The target is a DUF429 domain-containing protein from Hyphomicrobiales.

Target sequence: MIFLGFDPGGAKGFGCCALGPSSISVTTKSSVAEALQWAITQSGDEPPFAAGIDTLLHWSDGPSGWRHADNFLKIAYPDAISSVMSPNSLFGAMAVGGVGLAIRLRRRWPDIVLTETHPKVLFHALRGARYTKTDIPLAFEWFMTRTKLSACEIRNEHELDALISAWAAREGILNNWRDLCEPSSPDMIFPAGPVCYFWPEVREEPGDPNE

Starting nanobody, numbered sequentially along its chain: QVQLVESGGGLVQPGGSLRLSCAASGSGFTVLLRGWYRQAPGKQRELVAHIDKYDSTYYADSVKGRFTISRDNAKNTVYLQMNSLKPEDTAVYYCNELYYPPDAEYPGIPGLTRSWGQGTQVTVSS

The two are predicted to dock like this:
């Protein structure tokens, strides 16, 4: 199974990852169209099972404007609160690019599972500290050691964010991570259609499979 | 909604074999992934094996080469053939199915959904 990861951005800032069964490919692209074409090439004959996308893929029109996923992350990770952005402070071009990518992925592969990701907060949840641009090589080494992923190289933060996003999509499927979009509510808006927000359990005794 | 019923568990000696079955009920679902998880007492639930709709398979390292997942679409059933069983394979085995419900169209679609079986006990003991 192939798992994709993306960190949508502008020119020279579009991180892409393809997580295969025995190999990892990472690249930086400049647009949604280039990222999609690269993902098609990496996937070959078998559709990718899921993609993790590092952007706001769903909205809330509730009174506060905060998504309950955002509130969960703020409560669970108070030391990372400044990384959890309000949907109302969204950068329009990056949000449009990420939603545009989600639409194109679903058109190309109708059964693809899409999940929103938050690589910085997820990394904090795993290590106990976030990463910044100045510690990317150490953060990458730590992440690869912690996850035991196949060897790969990254060149920048966008590629690391895409790698963590692909990993989150894979782990969310394989390890039955919770979905921060559940339970559904009437104030949830999905501009690209239904998406998940896979998140690992906070370190508790495991639930059982019937919960 | 999908209901899952496991069968084929039991007591077996080390080196023995068992075949688990998981029958699914329901229609109109787009099934993406079917698999087996297990949980030993006092441990977290772990993935054992899965098969997707393209017959792509995955196995945990602890079972690779000993266990085989397969499906029969006509019977809407998934199987786990367990060979060369070890005492550390002792657990409750749960069937899992990942799917989109019928009429899953935006807006108002029920999202990606999981169903679990009730579990079947496998005990490997001399």
């Amino acid at each position: 199974m192939i798992f994709l990861g993306f960190d949508p951005g502008g020119a020279k800032g579009f991180g892409c990852c393809a997580l295969g069964p025995s190999s990892i490919s990472v690249t930086t692209k400049s647009s949604v169209a280039e990222a999609l074409q690269w993902a098609i090439t990496q996937s070959g004959d078998e559709p990718p099972f899921a993609a993790g996308i590092d952007t706001l893929l769903h909205w809330s029109d509730g009174p506060s404007g905060w998504r309950h996923a955002d509130n969960f992350l703020k409560i669970a990770y108070p030391d990372a609160i400044s990384s959890v952005m309000s949907p109302n402070s969204l950068f329009g071009a990056m949000a449009v690019g990420g939603v545009g990518l989600a639409i194109r992925l679903r058109r190309r592969w109708p059964d693809i599972v899409l999940t929103e990701t938050h690589p910085k907060v997820l990394f904090h949840a795993l290590r106990g500290a976030r990463y910044t641009k100045t510690d990317i090589p150490l953060a990458f080494e730590w992440f690869m050691t912690r996850t035991k992923l196949s060897a790969c190289e990254i060149r920048n933060e966008h590629e690391l964010d895409a790698l963590i996003s692909a990993w989150a999509a894979r782990e969310g499927i394989l390890n039955n991570w919770r979905d921060l979009c559940e339970p559904s509510s009437p104030d949830m808006i999905f501009p690209a259609g239904p998406v998940c927000y896979f998140w690992p359990e906070v370190r508790e005794e495991p639930g059982d499979p019937n919960e | 909604q999908v209901q899952l019923v496991e069968s084929g568990g039991g007591l077996v000696q080390p080196g023995g074999s068992l075949r688990l079955s998981c029958a699914a009920s329901g229609s109109g679902f787009t099934v993406l992934l079917r698999g087996w998880y297990r949980q030993a007492p006092g441990k977290q639930r772990e993935l054992v094996a899965h098969i997707d709709k393209y017959d792509s398979t995955y196995y945990a390292d602890s079972v690779k080469g000993r266990f085989t997942i397969s499906r029969d679409n006509a019977k809407n059933t998934v199987y786990l053939q367990m060979n060369s069983l070890k005492p550390e394979d002792t657990a409750v085995y749960y069937c899992n199915e990942l799917y989109y419900p019928p009429d899953a169209e935006y807006p108002g679609i029920p999202g990606l959904t999981r169903s679990w079986g009730q579990g079947t006990q496998v005990t490997v003991s001399s």

All structures and effects on binding described here are computed predictions, not measurements.

## Candidate 1: Leu32Tyr/Ser56Lys

Leu32Tyr in CDR1 and Ser56Lys in CDR2 are together predicted to weaken binding greatly. In the starting design, Leu32 packs against the target's Phe49 and Asp111, while Ser56 grazes its Met1 and Glu46. The candidate has no reliable pose. Either larger side chain might crowd the interface, but their effects cannot be separated.

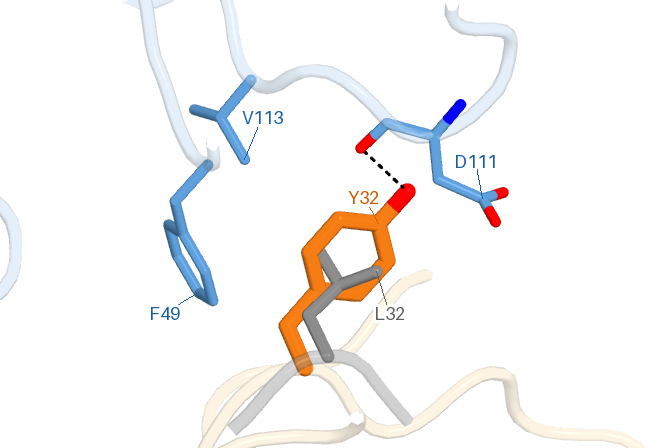
Leu32Tyr near target Phe49, Asp111 and Val113, with the old side chain gray, the new one orange and target residues blue. The close-ups each come from a single predicted structure, whose polar contacts are dashed; the text counts only contacts that most of the models share.

## Candidate 2: Ser56Ile/Tyr106Ile

Pairing Ser56Ile with Tyr106Ile in CDR3 brings a large predicted loss. Tyr106 originally rests on the target's Gly193 and Pro194, and the candidate cannot be placed with confidence. Removing that flat ring or putting a branched, nonpolar group near the target's Glu46 could be responsible. The starting design remains the running best.

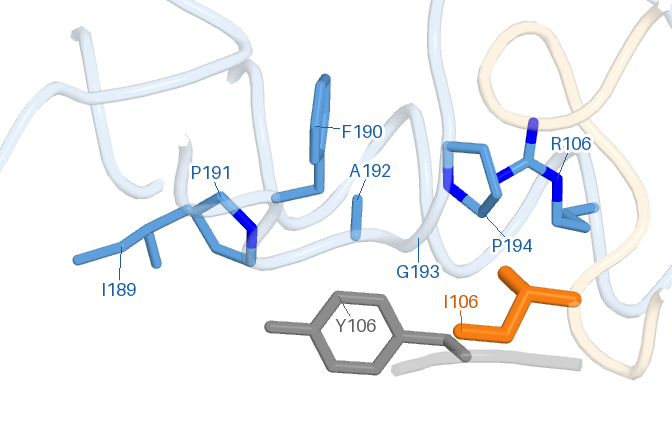
Tyr106Ile laid onto the earlier pose, near target Phe190, Gly193 and Pro194.

## Candidate 3: Glu105Tyr/Pro110Arg

Two CDR3 edits, Glu105Tyr/Pro110Arg, are predicted to strengthen binding. Neither position touches the target consistently before or after. Elsewhere, Tyr106 leaves the target's Gly193 and Pro194, and framework Tyr37 leaves its Asn176. The contacts do not explain the gain, which may reflect altered loop shape or charge. This candidate becomes the running best.

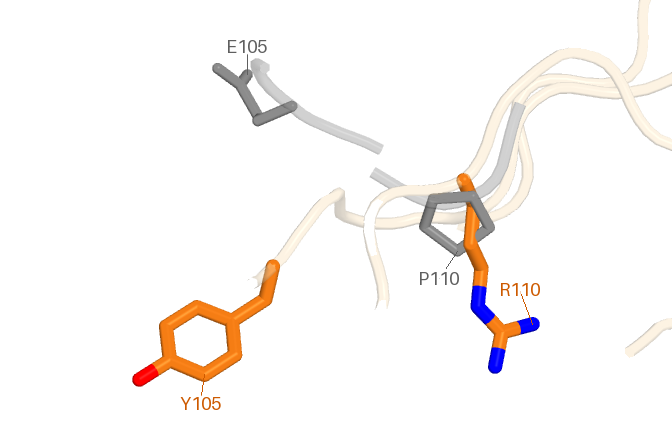
Pro110Arg and Glu105Tyr, with no target residue close enough to be drawn.

## Candidate 4: Gly111Lys

Gly111Lys, also in CDR3, gives a predicted gain and is carried forward. Glycine only brushes the target's Pro194, whereas lysine packs and forms a salt bridge with its Glu182 and hydrogen-bonds to its Ser184. The pose shifts: the binder's Arg110 now reaches the target's Asp111 and Pro110 backbone, and Lys53 packs against that same aspartate. The benefit may come from giving a flexible position a side chain and reseating the loop, rather than from charge specifically.

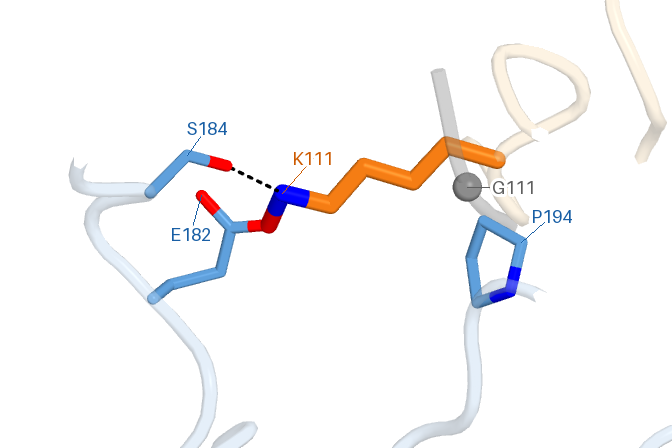
Gly111Lys with target Glu182, Ser184 and Pro194.

## Candidate 5: Tyr54Phe

Tyr54Phe in CDR2 leaves predicted binding about the same. Both rings pack against the target's Pro47, suggesting that the hydroxyl adds little. The binder's Lys53 loses its packing on target Asp111 without evident cost. The edit is not kept.

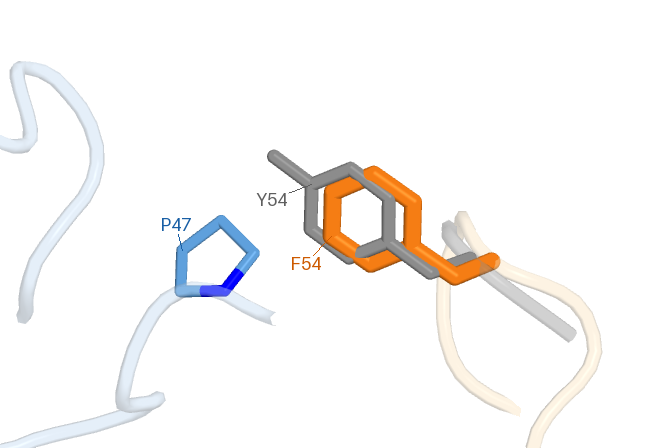
Tyr54Phe beside target Pro47.

## Candidate 6: Tyr100Trp/Gly108Pro

No clear change in binding is predicted for Tyr100Trp/Gly108Pro in CDR3. Tyr100 packs on the target's Asp111 and hydrogen-bonds to its Ile112 backbone. Tryptophan bonds to the Asp111 backbone instead and extends the packing to Val113 and Pro194. Position 108 loses its faint touch on Pro194, while the binder's Ile109 finds target Phe190. However, Lys53's packing and Arg110's salt bridge with target Asp111 disappear, so gains and losses may cancel. The running best stands.

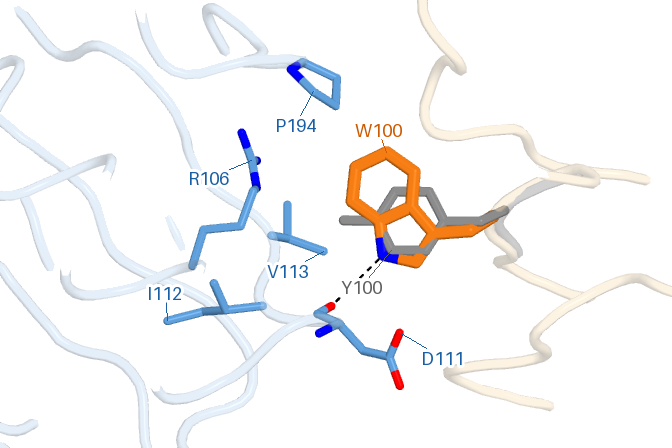
Tyr100Trp among target Asp111, Ile112, Val113 and Pro194.

## Candidate 7: Leu33Asn

The CDR1 edit Leu33Asn is predicted to diminish binding sharply and is discarded. Leucine lies against the target's Met1 and Phe49, but with asparagine no dependable pose emerges. A plausible reason is that a polar amide gives up hydrogen bonds to water and finds no replacement on these nonpolar side chains.

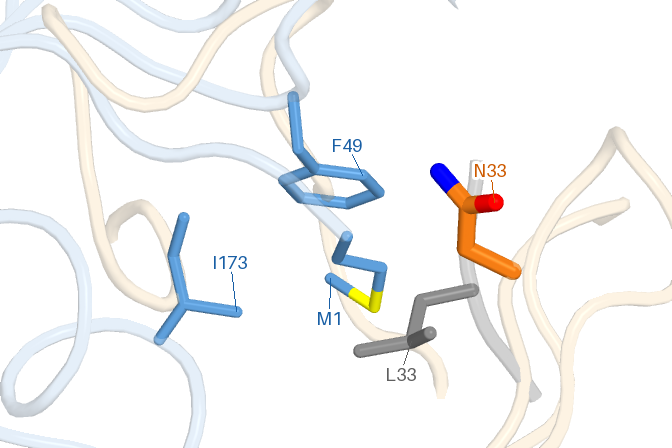
Leu33Asn laid onto the earlier pose, near target Met1, Phe49 and Ile173.

## Candidate 8: Asp52Asn/Ile109Tyr

Asp52Asn in CDR2 with Ile109Tyr in CDR3 is predicted to boost binding. Asp52 sits close to the target's Glu46, pairing two negative charges. Neutral asparagine hydrogen-bonds to that glutamate and packs on the target's Met1. Tyrosine at 109 rests on target Pro194, where isoleucine had no stable contact.

Relieved repulsion and new ring packing could both contribute, although neither edit is tested alone. The binder's Lys111 loses its bond to target Ser184, and Lys53 its packing on target Asp111. This candidate is the new running best.

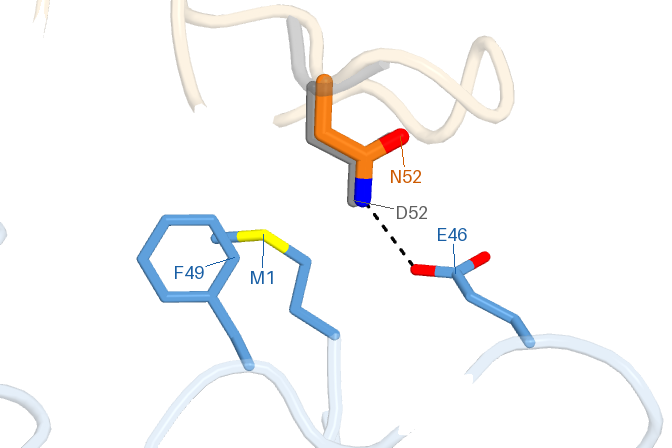
Asp52Asn with target Met1, Glu46 and Phe49.

## Candidate 9: Leu32Asp

A predicted loss follows from Leu32Asp in CDR1. Aspartate still touches the target's Phe49, but places a negative charge beside its Asp111, where leucine had simply packed. The binder's Tyr100 also loses its hydrogen bond to the target's Ile112 backbone. Repulsion probably unsettles this patch, and Leu32 stays.

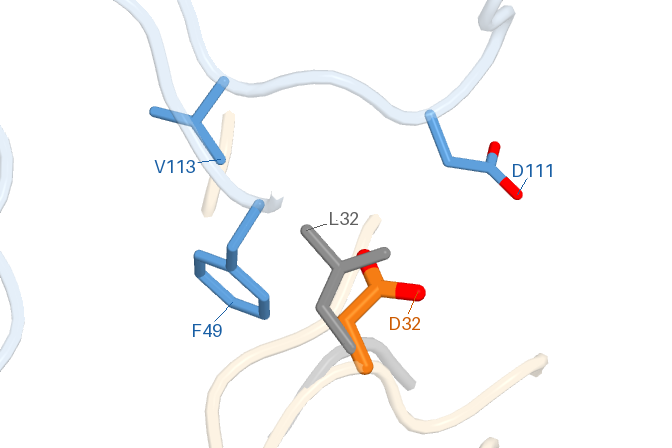
Leu32Asp near target Phe49, Asp111 and Val113.

## Candidate 10: Leu33Gly/Tyr58Glu

With Leu33Gly in CDR1 and Tyr58Glu in CDR2, predicted binding is essentially unchanged. Glycine gives up leucine's packing on the target's Met1 and only skims Phe49. Glu58, replacing a tyrosine with no lasting contact, packs on target Met1 and Leu174 and forms a salt bridge with Arg170. The binder's His50 and Asn52 now meet target Phe49, and Leu112 meets Phe198.

These contacts may compensate for the missing leucine. In this setting, an absent side chain at 33 seems easier to accommodate than the earlier amide. Neither edit is retained.

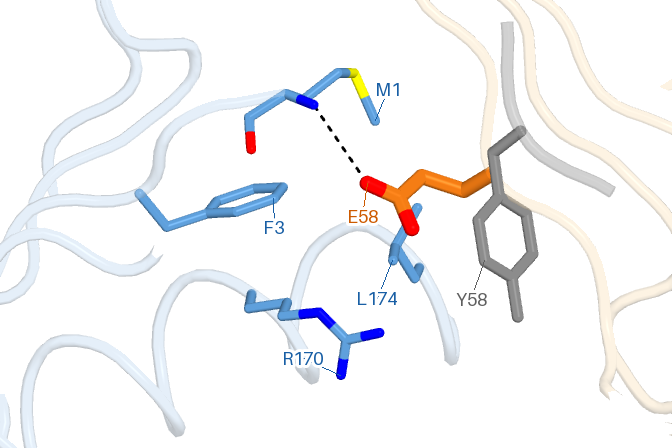
Tyr58Glu with target Met1, Arg170 and Leu174.

## Candidate 11: Lys111Tyr

Lys111Tyr in CDR3 is predicted to neither strengthen nor weaken binding appreciably. Lysine's packing and salt bridge with the target's Glu182 give way to ring packing on its Pro194, and the binder's Tyr109 adds contact with target Gly193. The salt bridge therefore appears replaceable. Lysine remains in the running best.

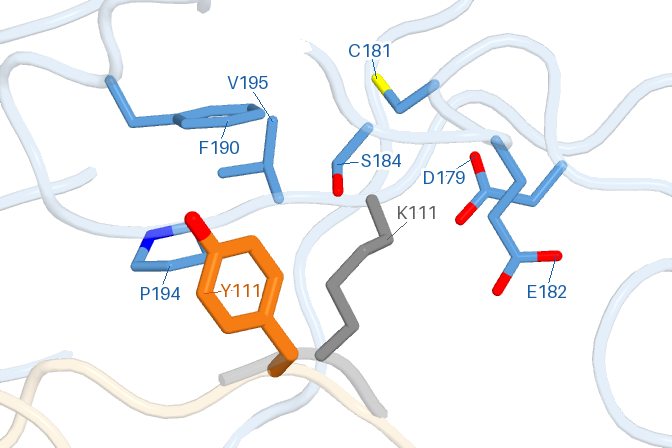
Lys111Tyr near target Glu182, Ser184, Phe190 and Pro194.

## Candidate 12: Tyr58Glu/Thr113Glu

Combining Tyr58Glu in CDR2 with Thr113Glu in CDR3 makes little difference to predicted binding. Neither position holds a contact with the target before or after, so the added charges probably face solvent. The salt bridge from Glu58 to target Arg170 does not recur, and the pair is set aside.

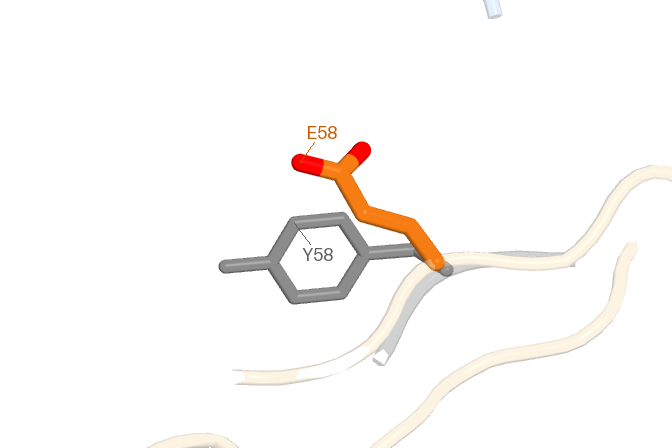
Tyr58Glu, with no target residue near enough to be drawn.

## Candidate 13: Ser56Thr/Tyr109His

Predicted binding holds level with Ser56Thr in CDR2 and Tyr109His in CDR3. Serine's hydroxyl hydrogen-bonds to the target's Glu46 in the running best, and threonine preserves this bond. The smaller histidine only grazes target Gly193 and Pro194, and the binder's Lys111 stops packing on target Glu182. Close packing at 109 thus seems dispensable here. Neither edit is adopted.

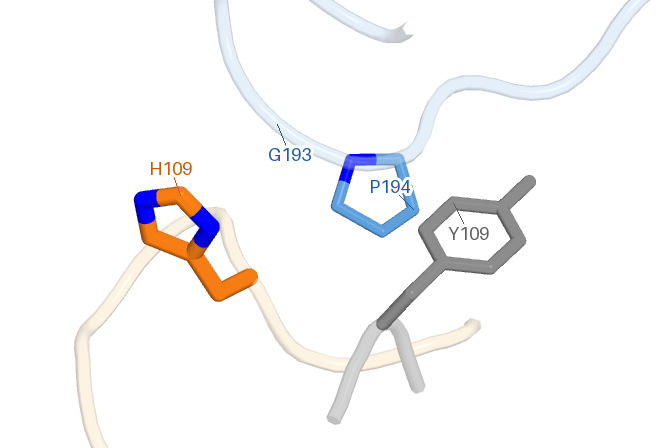
Tyr109His near target Gly193 and Pro194, with the old binder laid onto the new pose.

## Candidate 14: Tyr109Trp/Lys111Val

The CDR3 pair Tyr109Trp/Lys111Val yields no clear predicted gain or loss. Tryptophan covers the target's Gly193 as well as Pro194, while valine trades lysine's contacts with target Glu182 for packing on Pro194. Nonpolar contact again seems able to stand in for the salt bridge. The running best is unchanged.

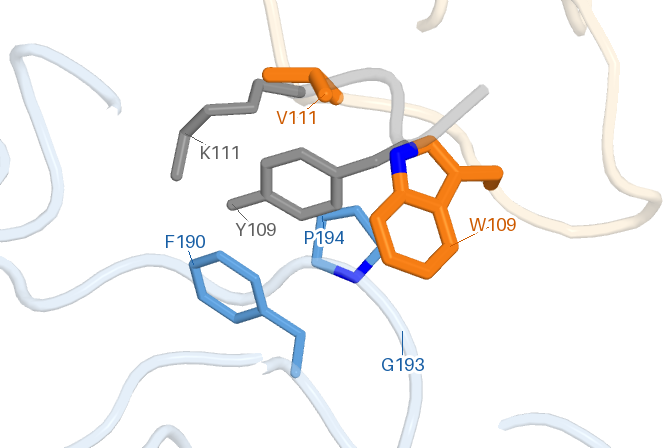
Tyr109Trp and Lys111Val near target Phe190, Gly193 and Pro194, with the old binder laid onto the new pose.

## Candidate 15: Tyr58Glu

On its own, Tyr58Glu in CDR2 is predicted to leave binding much as it is. Where tyrosine had no regular partner, glutamate hydrogen-bonds to the target's Met1 backbone. The binder's Tyr37 and Tyr109 add packing on target Leu174 and Gly193, respectively. Glu58 behaves differently in each candidate carrying it, suggesting that it has no firm site. It is not kept.

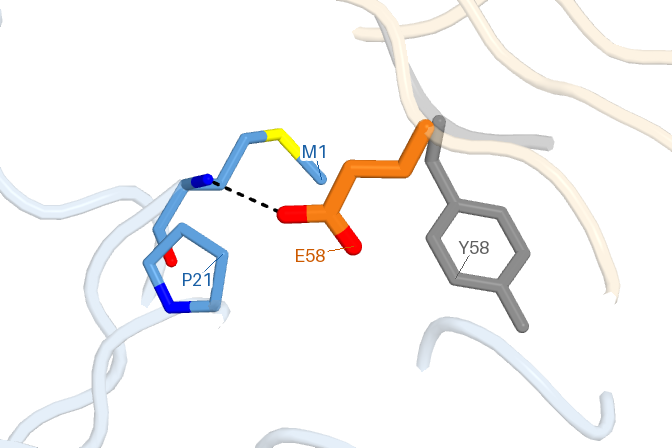
Tyr58Glu near target Met1 and Pro21.

## Candidate 16: Asn52Phe/Leu98Thr

Asn52Phe in CDR2 and Leu98Thr in CDR3 are jointly predicted to weaken binding. Phenylalanine packs on the target's Met1 and Phe49 but cannot keep asparagine's hydrogen bond to Glu46. The smaller, polar threonine loses leucine's packing on target Phe49 and Ile173. The binder's Leu33 and His50 also leave Met1.

New contacts from the binder's Tyr58 to target Leu174 and from Arg114 to the Gly172 backbone apparently do not make up for this. Either edit could account for the loss, and both are dropped.

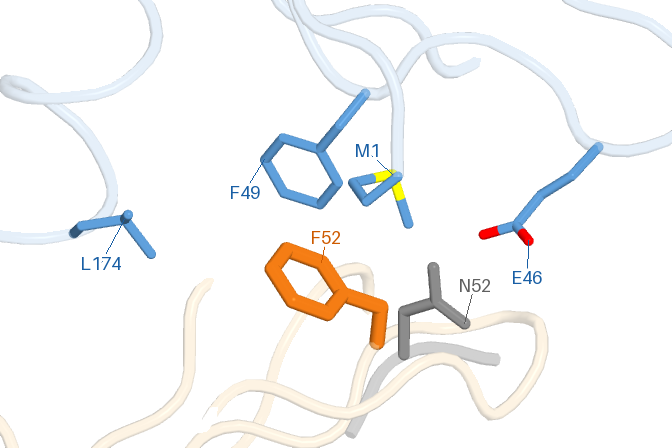
Asn52Phe among target Met1, Glu46, Phe49 and Leu174.

## What the predictions favor

The overall best is candidate 8, which carries Asp52Asn/Glu105Tyr/Ile109Tyr/Pro110Arg/Gly111Lys. It has a confidently modelled interface and a large predicted gain over the start.

Its sequence: QVQLVESGGGLVQPGGSLRLSCAASGSGFTVLLRGWYRQAPGKQRELVAHINKYDSTYYADSVKGRFTISRDNAKNTVYLQMNSLKPEDTAVYYCNELYYPPDAYYPGYRKLTRSWGQGTQVTVSS

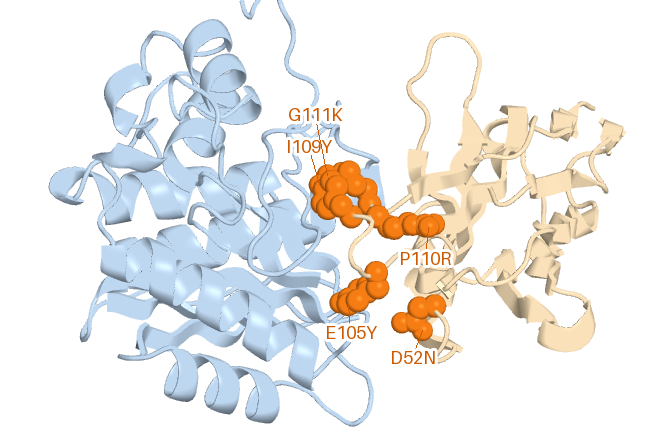
The final complex, with the target pale blue, the binder pale orange and side chains that differ from the start shown as orange spheres.

The predictions favor nonpolar side chains around the target's Phe49, supplied by the binder's Leu32, Leu33 and Leu98. Near the target's Glu46, they favor small, neutral hydrogen-bond donors: asparagine at 52 and serine or threonine at 56. Either tyrosine or phenylalanine at 54 covers target Pro47. Around target Asp111, Lys53 provides a salt bridge, and an aromatic residue at 100 both packs and bonds to the backbone.

In CDR3, lysine is favored over glycine at 111, though tyrosine or valine can substitute by packing on target Pro194. Position 109 tolerates several aromatic rings. Tyr105 and Arg110 are favored as a pair, for reasons the contacts leave unclear. Binder residues Tyr37, Leu47, Arg114 and Trp116 hold the target's Ile173 to Asn176 stretch, His50 meets Met1, and Leu112 meets Val113 and Cys196, but none of these binder positions was varied.

The predictions argue against negative charge beside the target's Asp111 and probably Glu46, and against a polar amide at binder position 33. Bulkier residues at 56, a large ring at 32 or 52, threonine at 98 and isoleucine at 106 also call for caution, though each appears only alongside another edit.